User: The target is an EF-hand domain-containing protein from Bilateria: MAEQLTEEQITEYKEAFALFDKDDDGSIKTKELGTIMRSLGQNPTEADLKDMINEVDPDGNGTIDFSGFLIVMATKMKSTDSDEEIRDAFRVFDKAGDGFISTAKLRHVMTSLGEKLTDEEVDEMIREADMNGDGQVNYEAFAQMLTAK

The starting antibody Fv is: VH: DVQLQESGPSLVKPSQTLSLTCSVTGDSITSGLWSWIRKFPGNRLEYMGYVFESGSTYYNPSLKSRISITRDTSKNQYYLDLNSVTTEDTATYYCANGVGTYWGQGTLVTVSA VL: DIVLTQSPATLSVTPGNSVSLSCRASQSVDLMLHWYQQKSHESPRLLIKAADELASGIPSRFSGSGSGTDFTLSINSVETEDFGMYFCQQSFRKPITFGGGTKLEIK

The predicted pose of the binder on its target:
């Protein structure tokens, strides 16, 4: 499962891990696992976190080393082909490269992908993703909601 | 017992490049994050950027590509270059391990014509 | 950028009393909020990492709490060596930012 991570991803994860302020032993507190994953753009549920912690810290030591973190990222957060197809479609409309798309453009993308969601379901997802109410949506956050089921 | 020590000029003219050295003892700069942080008059702190153990760098966008952080692993030193300085760059400059675990003692750099 | 707002700007206290310093983030920083002390003519010193974890060598009268957007540094029974500046810092999202500081001074 770790074989699914690219060298670039491993370097990115190690840099993020180093930013989480640990002593000199290269570990984080188990309570910090969700925080580091969210800093990397993931949205684990509390149930997911409990399962991950039990798997990589079975003795209850309260810490996770980098190799344990890599196992979590390799097994829980791998992309699917449909996930990347959705993200690629949003990127076409992000000329500035700032990670946002207007709500009008977002509806257009959803129609273009042939999504089976009702207009009401799309409206609800847009309301959740448009945190500021300014008509701009972080499309990575929206894609996460769409693929999380 | 990680120790960091800044060195470099205390006075730099506008439009020149500010260049500082951080000398590290008690740990290798090939492990972890190695940062530059500055404190302006009036107690405002700004995180400038870091070099990571892989050699990759992060720079605060507020510095608009004026910043470069490099290192010499054989000397266990890393460096700050800040181009095209103005009087607004007058500050105390600190090197630090991680995002601020251990700090150097700081060096005041004044930018003045 | 995530703005960290510290309050109060200045806090006057008689030694022996306890105080709380506030840091509020403009958006969630989860647990990645750190506290530093800086006394006159000294470098900053890490007090609390990741909201509530006491840094090595820091007296137990210091403690931290909070998550998300609201964080507190508490000093139980302030001692004369505690006077100085206190800064919060977030490292959850780039750019890494600091609060504007709280000055702790003798009443």
């Amino acid at each position: 499962m770790a074989e699914q991570l690219t060298e670039e991803q491993i370097t990115e994860y190690k840099e993020a891990f180093a930013l989480f302020d640990k002593d000199d032993d290269g570990s984080i507190k188990t309570k910090e696992l969700g925080t580091i994953m969210r800093s990397l753009g993931q949205n684990p549920t509390e149930a997911d976190l409990k399962d991950m912690i039990n798997e990589v810290d079975p003795d209850g030591n309260g810490t996770i080393d980098f190799s344990g973190f890599l196992i979590v990222m390799a097994t829980k957060m791998k992309s699917t082909d449909s996930d990347e197809e959705i993200r690629d479609a949003f990127r076409v409309f992000d000329k500035a490269g700032d990670g946002f798309i207007s709500t009008a453009k977002l509806r257009h993308v959803m129609t273009s992908l042939g999504e089976k969601l009702t207009d009401e379901e799309v409206d609800e997802m847009i309301r959740e993703a448009d945190m500021n109410g300014d008509g701009q949506v972080n499309y990575e956050a929206f894609a996460q909601m769409l693929t999380a089921k | 017992d990680v120790q960091l020590q800044e060195s470099g000029p205390s006075l730099v003219k506008p439009s020149q490049t500010l260049s500082l050295t951080c000398s590290v003892t008690g740990d290798s700069i090939t492990s972890g994050l190695w940062s530059w942080i500055r404190k302006f008059p009036g107690n405002r702190l700004e995180y400038m950027g870091y070099v990571f153990e892989s050699g990759s760098t992060y720079y605060n966008p507020s510095l608009k590509s004026r910043i470069s952080i490099t290192r010499d692993t054989s000397k266990n030193q890393y460096y700050l270059d800040l181009n095209s300085v103005t009087t607004e760059d007058t500050a105390t400059y600190y090197c630090a391990n991680g995002v601020g675990t251990y700090w150097g003692q700081g060096t005041l750099v004044t930018v003045s014509a | 950028d995530i703005v960290l707002t510290q309050s109060p700007a200045t806090l006057s206290v008689t030694p022996g009393n306890s105080v709380s310093l506030s840091c509020r983030a403009s958006q969630s920083v989860d647990l990645m909020l750190h506290w530093y002390q800086q006394k006159s003519h000294e470098s900053p010193r890490l007090l609390i990492k990741a909201a509530d974890e006491l840094a090595s060598g820091i007296p137990s009268r210091f403690s931290g709490s909070g998550s998300g957007t609201d964080f507190t540094l508490s000093i139980n029974s302030v001692e004369t060596e505690d006077f100085g500046m206190y800064f919060c810092q977030q490292s959850f999202r780039k750019p890494i930012t600091f609060g504007g500081g709280t000055k702790l001074e003798i009443k």

Where do they meet?

Reply: The site spans target helix residues from T11 to F20 and K31 to S39, plus the loop between them, with K22, D23, D24 and K29. All structures and binding outcomes here are computed, not measured. Antibody residues carry HC or LC for heavy or light chain, numbered sequentially along each; unprefixed residues are the target's.

User: What happens with HC F to W at position 52, LC L to F at 31 and LC I to V at 96?

Reply: Predicted binding is much weaker, with no reliable pose. HC F52, in CDR-H2, lies against K14, E15 and A18, whereas the two LC residues only graze the target. Tryptophan may crowd that helix, but no change is isolated.

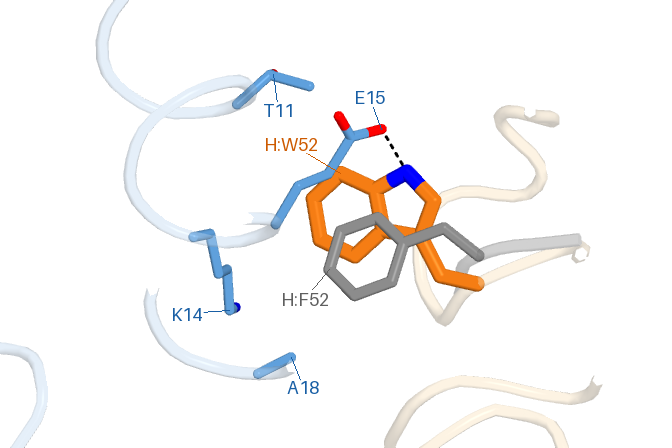
HC F to W at 52 is shown near K14, E15 and A18, with the old side chain gray, the new orange and target residues blue. The close-ups each come from a single predicted structure, whose polar contacts are dashed; a bond that most other predictions lack is treated as absent in the text.

User: And HC T to P at 101 with LC S to E at 91, in the CDR3 loops?

Reply: The pair is predicted to be neutral. Proline picks up contact with D23 and glutamate rests more fully on L19, but the added contacts bring no clear gain. The starting design remains the baseline.

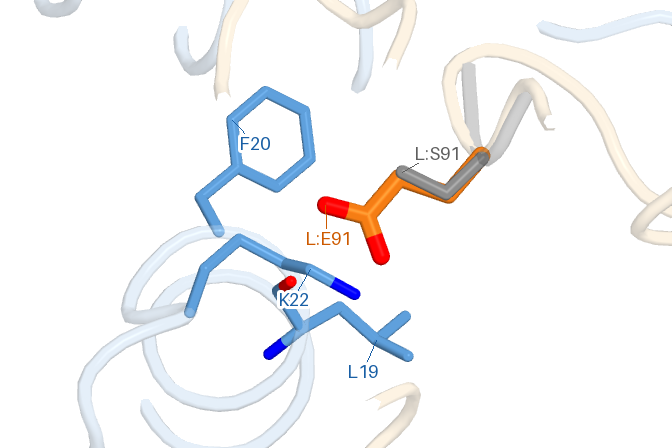
LC S to E at 91 is shown near L19, F20 and K22, with the old binder overlaid on the new pose.

User: What about LC L to F at 31, K to Y at 94 and I to V at 96?

Reply: Predicted affinity falls sharply, and no convincing complex forms. Tyrosine cannot keep the salt bridge from LC K94 to E15. However, the other changes also appear in the first design, so they may contribute.

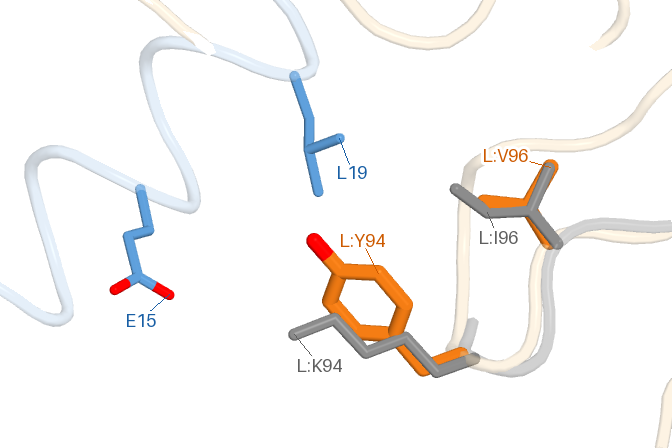
LC K to Y at 94 and I to V at 96 appear with E15 and L19.

User: How about HC S to W at 56, HC T to N at 101 and LC M to H at 32?

Reply: This design underperforms in silico, and its placement is uncertain. Only LC M32, in CDR-L1, has substantial contacts to lose, with F20, E32 and T35. A rigid ring may fit there less well than a flexible chain.

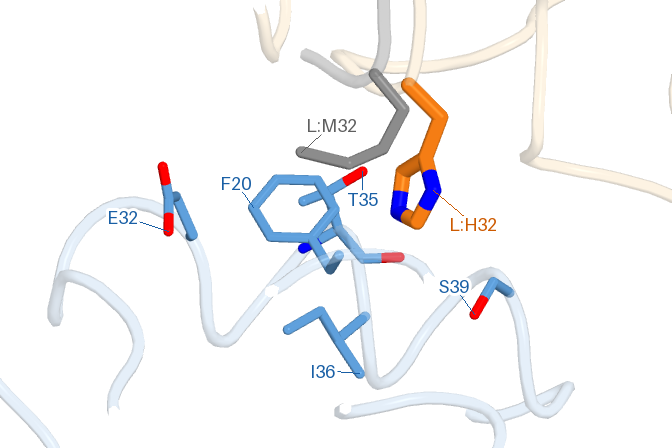
LC M to H at 32 appears with F20, E32 and T35.

User: HC S to A at 54 with LC D to E at 30?

Reply: Predicted affinity rises, and both changes enter the baseline. LC E30 keeps the hydrogen bond to T35 and salt bridge to R38, and now also packs against R38, plausibly through its extra methylene. HC A54 gives up only a glancing contact with T11.

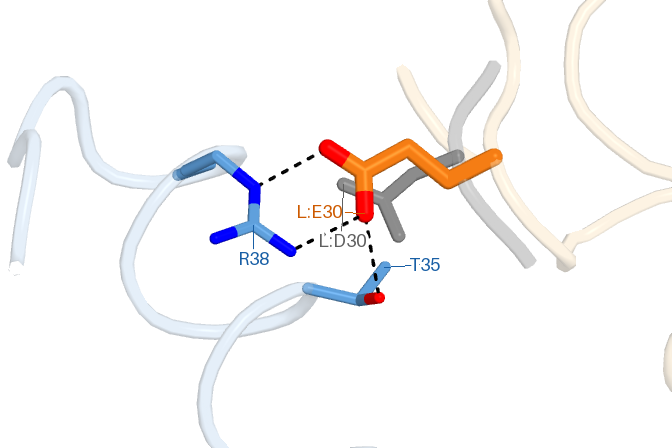
LC D to E at 30 appears with T35 and R38.

User: What of HC F to Y at 52 and LC F to W at 92?

Reply: They are predicted to be strongly deleterious, leaving no dependable pose. LC F92, in CDR-L3, sits against T35, R38 and S39. Both phenylalanines thus meet helices, where larger, more polar side chains may not fit.

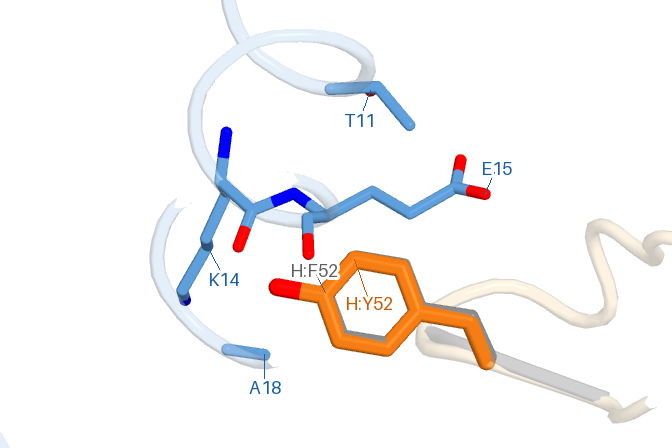
HC F to Y at 52, overlaid on the earlier pose, appears with K14, E15 and A18.

User: And HC F to L at 52 with LC F to Y at 92?

Reply: Predicted binding is again far weaker, without a settled pose. Leucine removes the flat ring facing K14 and E15, while tyrosine adds a hydroxyl near R38 and S39. Shape may matter as well as size.

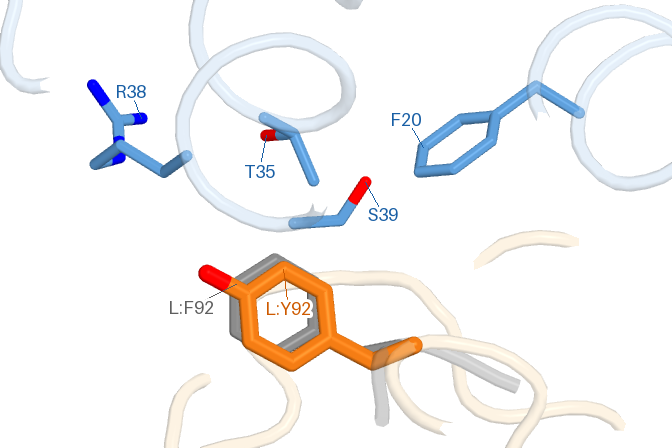
LC F to Y at 92 appears with T35, R38 and S39.

User: HC Y to M at 50 and S to Q at 56, both in CDR-H2?

Reply: Predicted affinity falls steeply, and the antibody cannot be placed reliably. HC Y50 lies against E15 and hydrogen-bonds to it, whereas HC S56 has no consistent contact. Losing the tyrosine is the likelier cause.

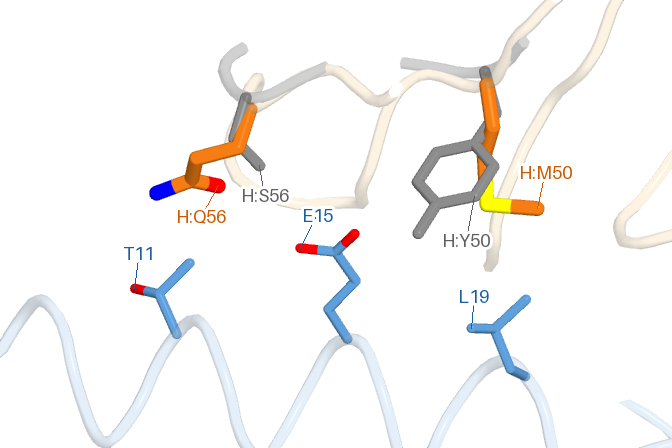
HC Y to M at 50 and S to Q at 56, overlaid on the earlier pose, appear with T11, E15 and L19.

User: What about HC D to N at 27, L to I at 33 and Y to N at 58?

Reply: This design outperforms the baseline in silico and replaces it. In CDR-H1, asparagine removes a negative charge near D24, probably easing repulsion. HC I33 still covers A18 and L19, and HC N58 still only brushes E15, so contacts say little about their share.

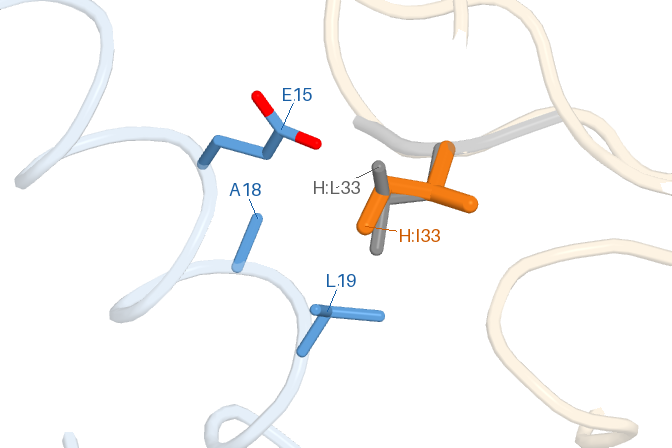
HC L to I at 33 appears with E15, A18 and L19.

User: LC M to Q at 32, H to Q at 34 and K to L at 94?

Reply: Predicted binding is stronger, and all three carry forward. LC Q32 keeps F20 contact and trades E32 for T35, LC Q34 stays against K22, and LC L31 gains packing with K31. LC L94 loses the E15 salt bridge and just grazes L19, so that bridge appears dispensable here. Flexible, polar glutamine may suit this partly charged surface.

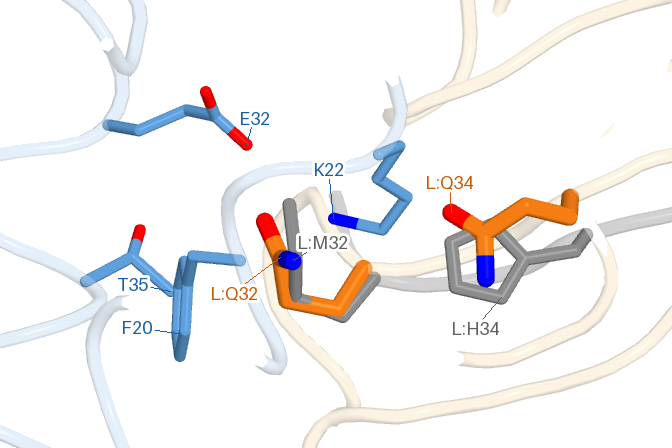
LC M to Q at 32 and H to Q at 34 appear with F20, K22, E32 and T35.

User: How do HC I to W at 33, HC F to W at 52 and LC A to H at 50 fare?

Reply: They underperform badly in silico, yielding no trustworthy pose. All add bulk: the HC positions already meet the helix around A18, and LC A50 skims K31 and E32. Crowding is a plausible explanation.

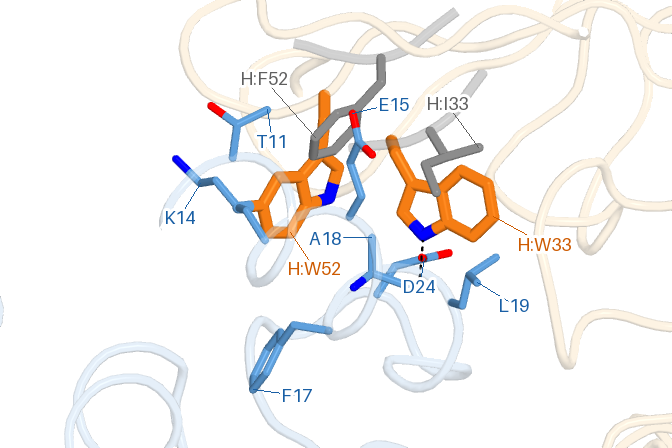
HC I to W at 33 and F to W at 52 appear with K14, E15, A18 and L19.

User: HC N to Y at 97, in CDR-H3, with LC K to Y at 49, in the framework?

Reply: The pair is predicted to be beneficial and joins the baseline. HC Y97 keeps the hydrogen bond to D24 and adds packing. LC Y49 swaps the D23 salt bridge for a hydrogen bond, stays against K22 and D23, and reaches K29. Elsewhere, LC Q32 gains a hydrogen bond to E32 and LC E53 no longer sits close to that like charge, though HC F52 loses A18. Tyrosine seems to suit this loop by offering both a ring and a hydroxyl.

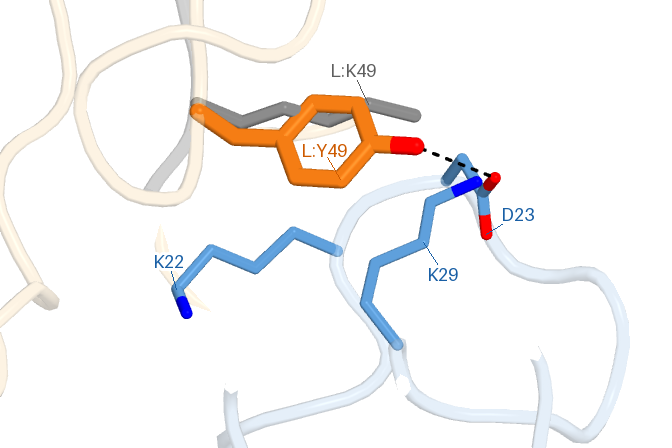
LC K to Y at 49 appears with K22, D23 and K29.

User: And HC N to R at 27, HC Y to H at 50 and LC Y to H at 49?

Reply: Predicted affinity falls markedly, despite a new salt bridge from HC R27 to D24. HC H50 still hydrogen-bonds to E15 but loses packing with E15 and L19, while LC H49 retains only K22. The smaller rings probably cost more than the bridge returns.

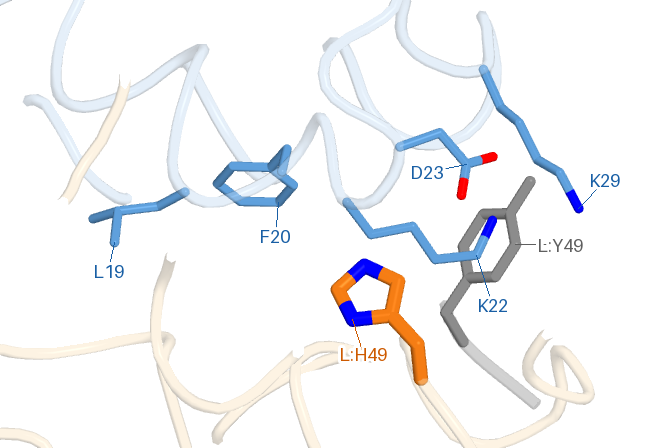
LC Y to H at 49 appears with K22, D23 and K29.

User: LC Y to N at 49 and E to Q at 53?

Reply: Predicted binding is much weaker, with no clear pose. Asparagine lacks the ring that covers the loop, and glutamine, in CDR-L2, cannot keep the salt bridges to K29 and K31. Either loss could be responsible.

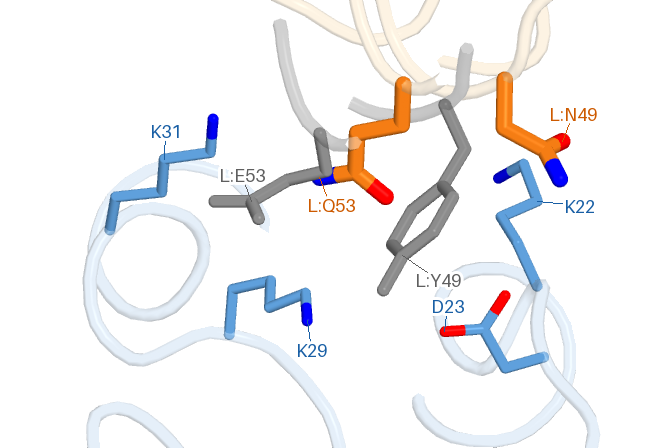
LC Y to N at 49 and E to Q at 53 appear with K22, D23, K29 and K31.

User: What about LC L to D at 31 and A to H at 50?

Reply: These are predicted to be highly deleterious. LC D31 loses packing with K31 and puts a negative charge near E32. LC H50 gains a hydrogen bond to the F20 backbone, but LC Y49 loses packing with D23 and K29, and LC D52 its bridge to K31. Repulsion and bulk may together shift the interface.

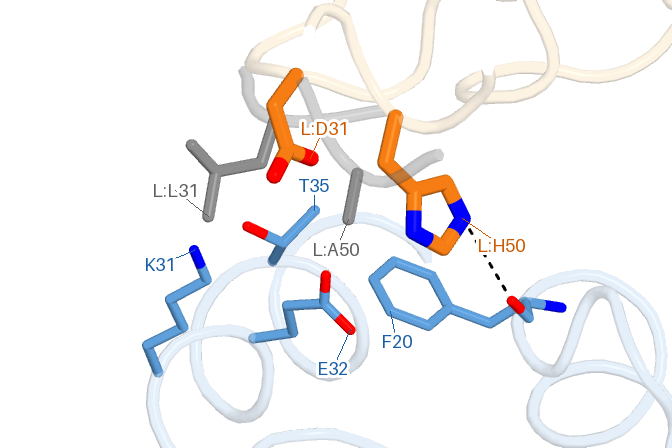
LC L to D at 31 and A to H at 50 appear with F20, K31 and E32.

User: Which design is best overall?

Reply: The baseline that gains HC Y97 and LC Y49 far outperforms the start in silico, with a moderately confident interface: VH: DVQLQESGPSLVKPSQTLSLTCSVTGNSITSGIWSWIRKFPGNRLEYMGYVFEAGSTNYNPSLKSRISITRDTSKNQYYLDLNSVTTEDTATYYCAYGVGTYWGQGTLVTVSA VL: DIVLTQSPATLSVTPGNSVSLSCRASQSVELQLQWYQQKSHESPRLLIYAADELASGIPSRFSGSGSGTDFTLSINSVETEDFGMYFCQQSFRLPITFGGGTKLEIK

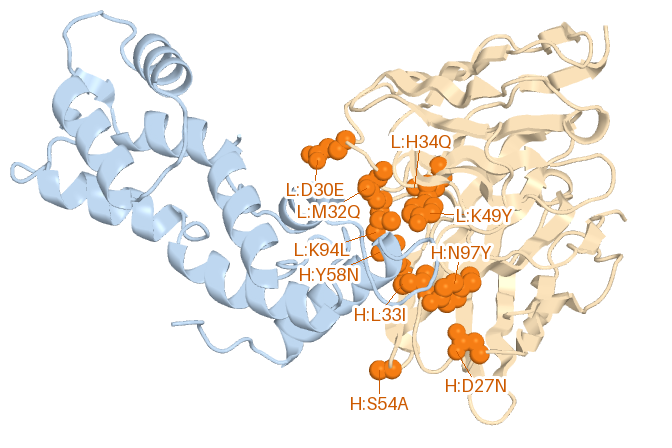
The final complex shows the target pale blue, the binder pale orange and side chains differing from the start as orange spheres.

User: What does this target want from a binder?

Reply: Along the K14 to L19 helix, the predictions favor aliphatic HC I33, aromatic HC Y50 and HC F52, and acidic HC E53. On the loop, they favor tyrosines that both pack and hydrogen-bond, at HC 97, HC 102 and LC 49. Acids at LC 30, 52 and 53 meet R38, K31 and K29, while LC Q32 and LC F92 cover T35.

They disfavor replacing those aromatics, adding bulk at HC 33 or LC 50, and placing acids near D24 or E32. Because the changes come in groups, each single-position preference remains an inference.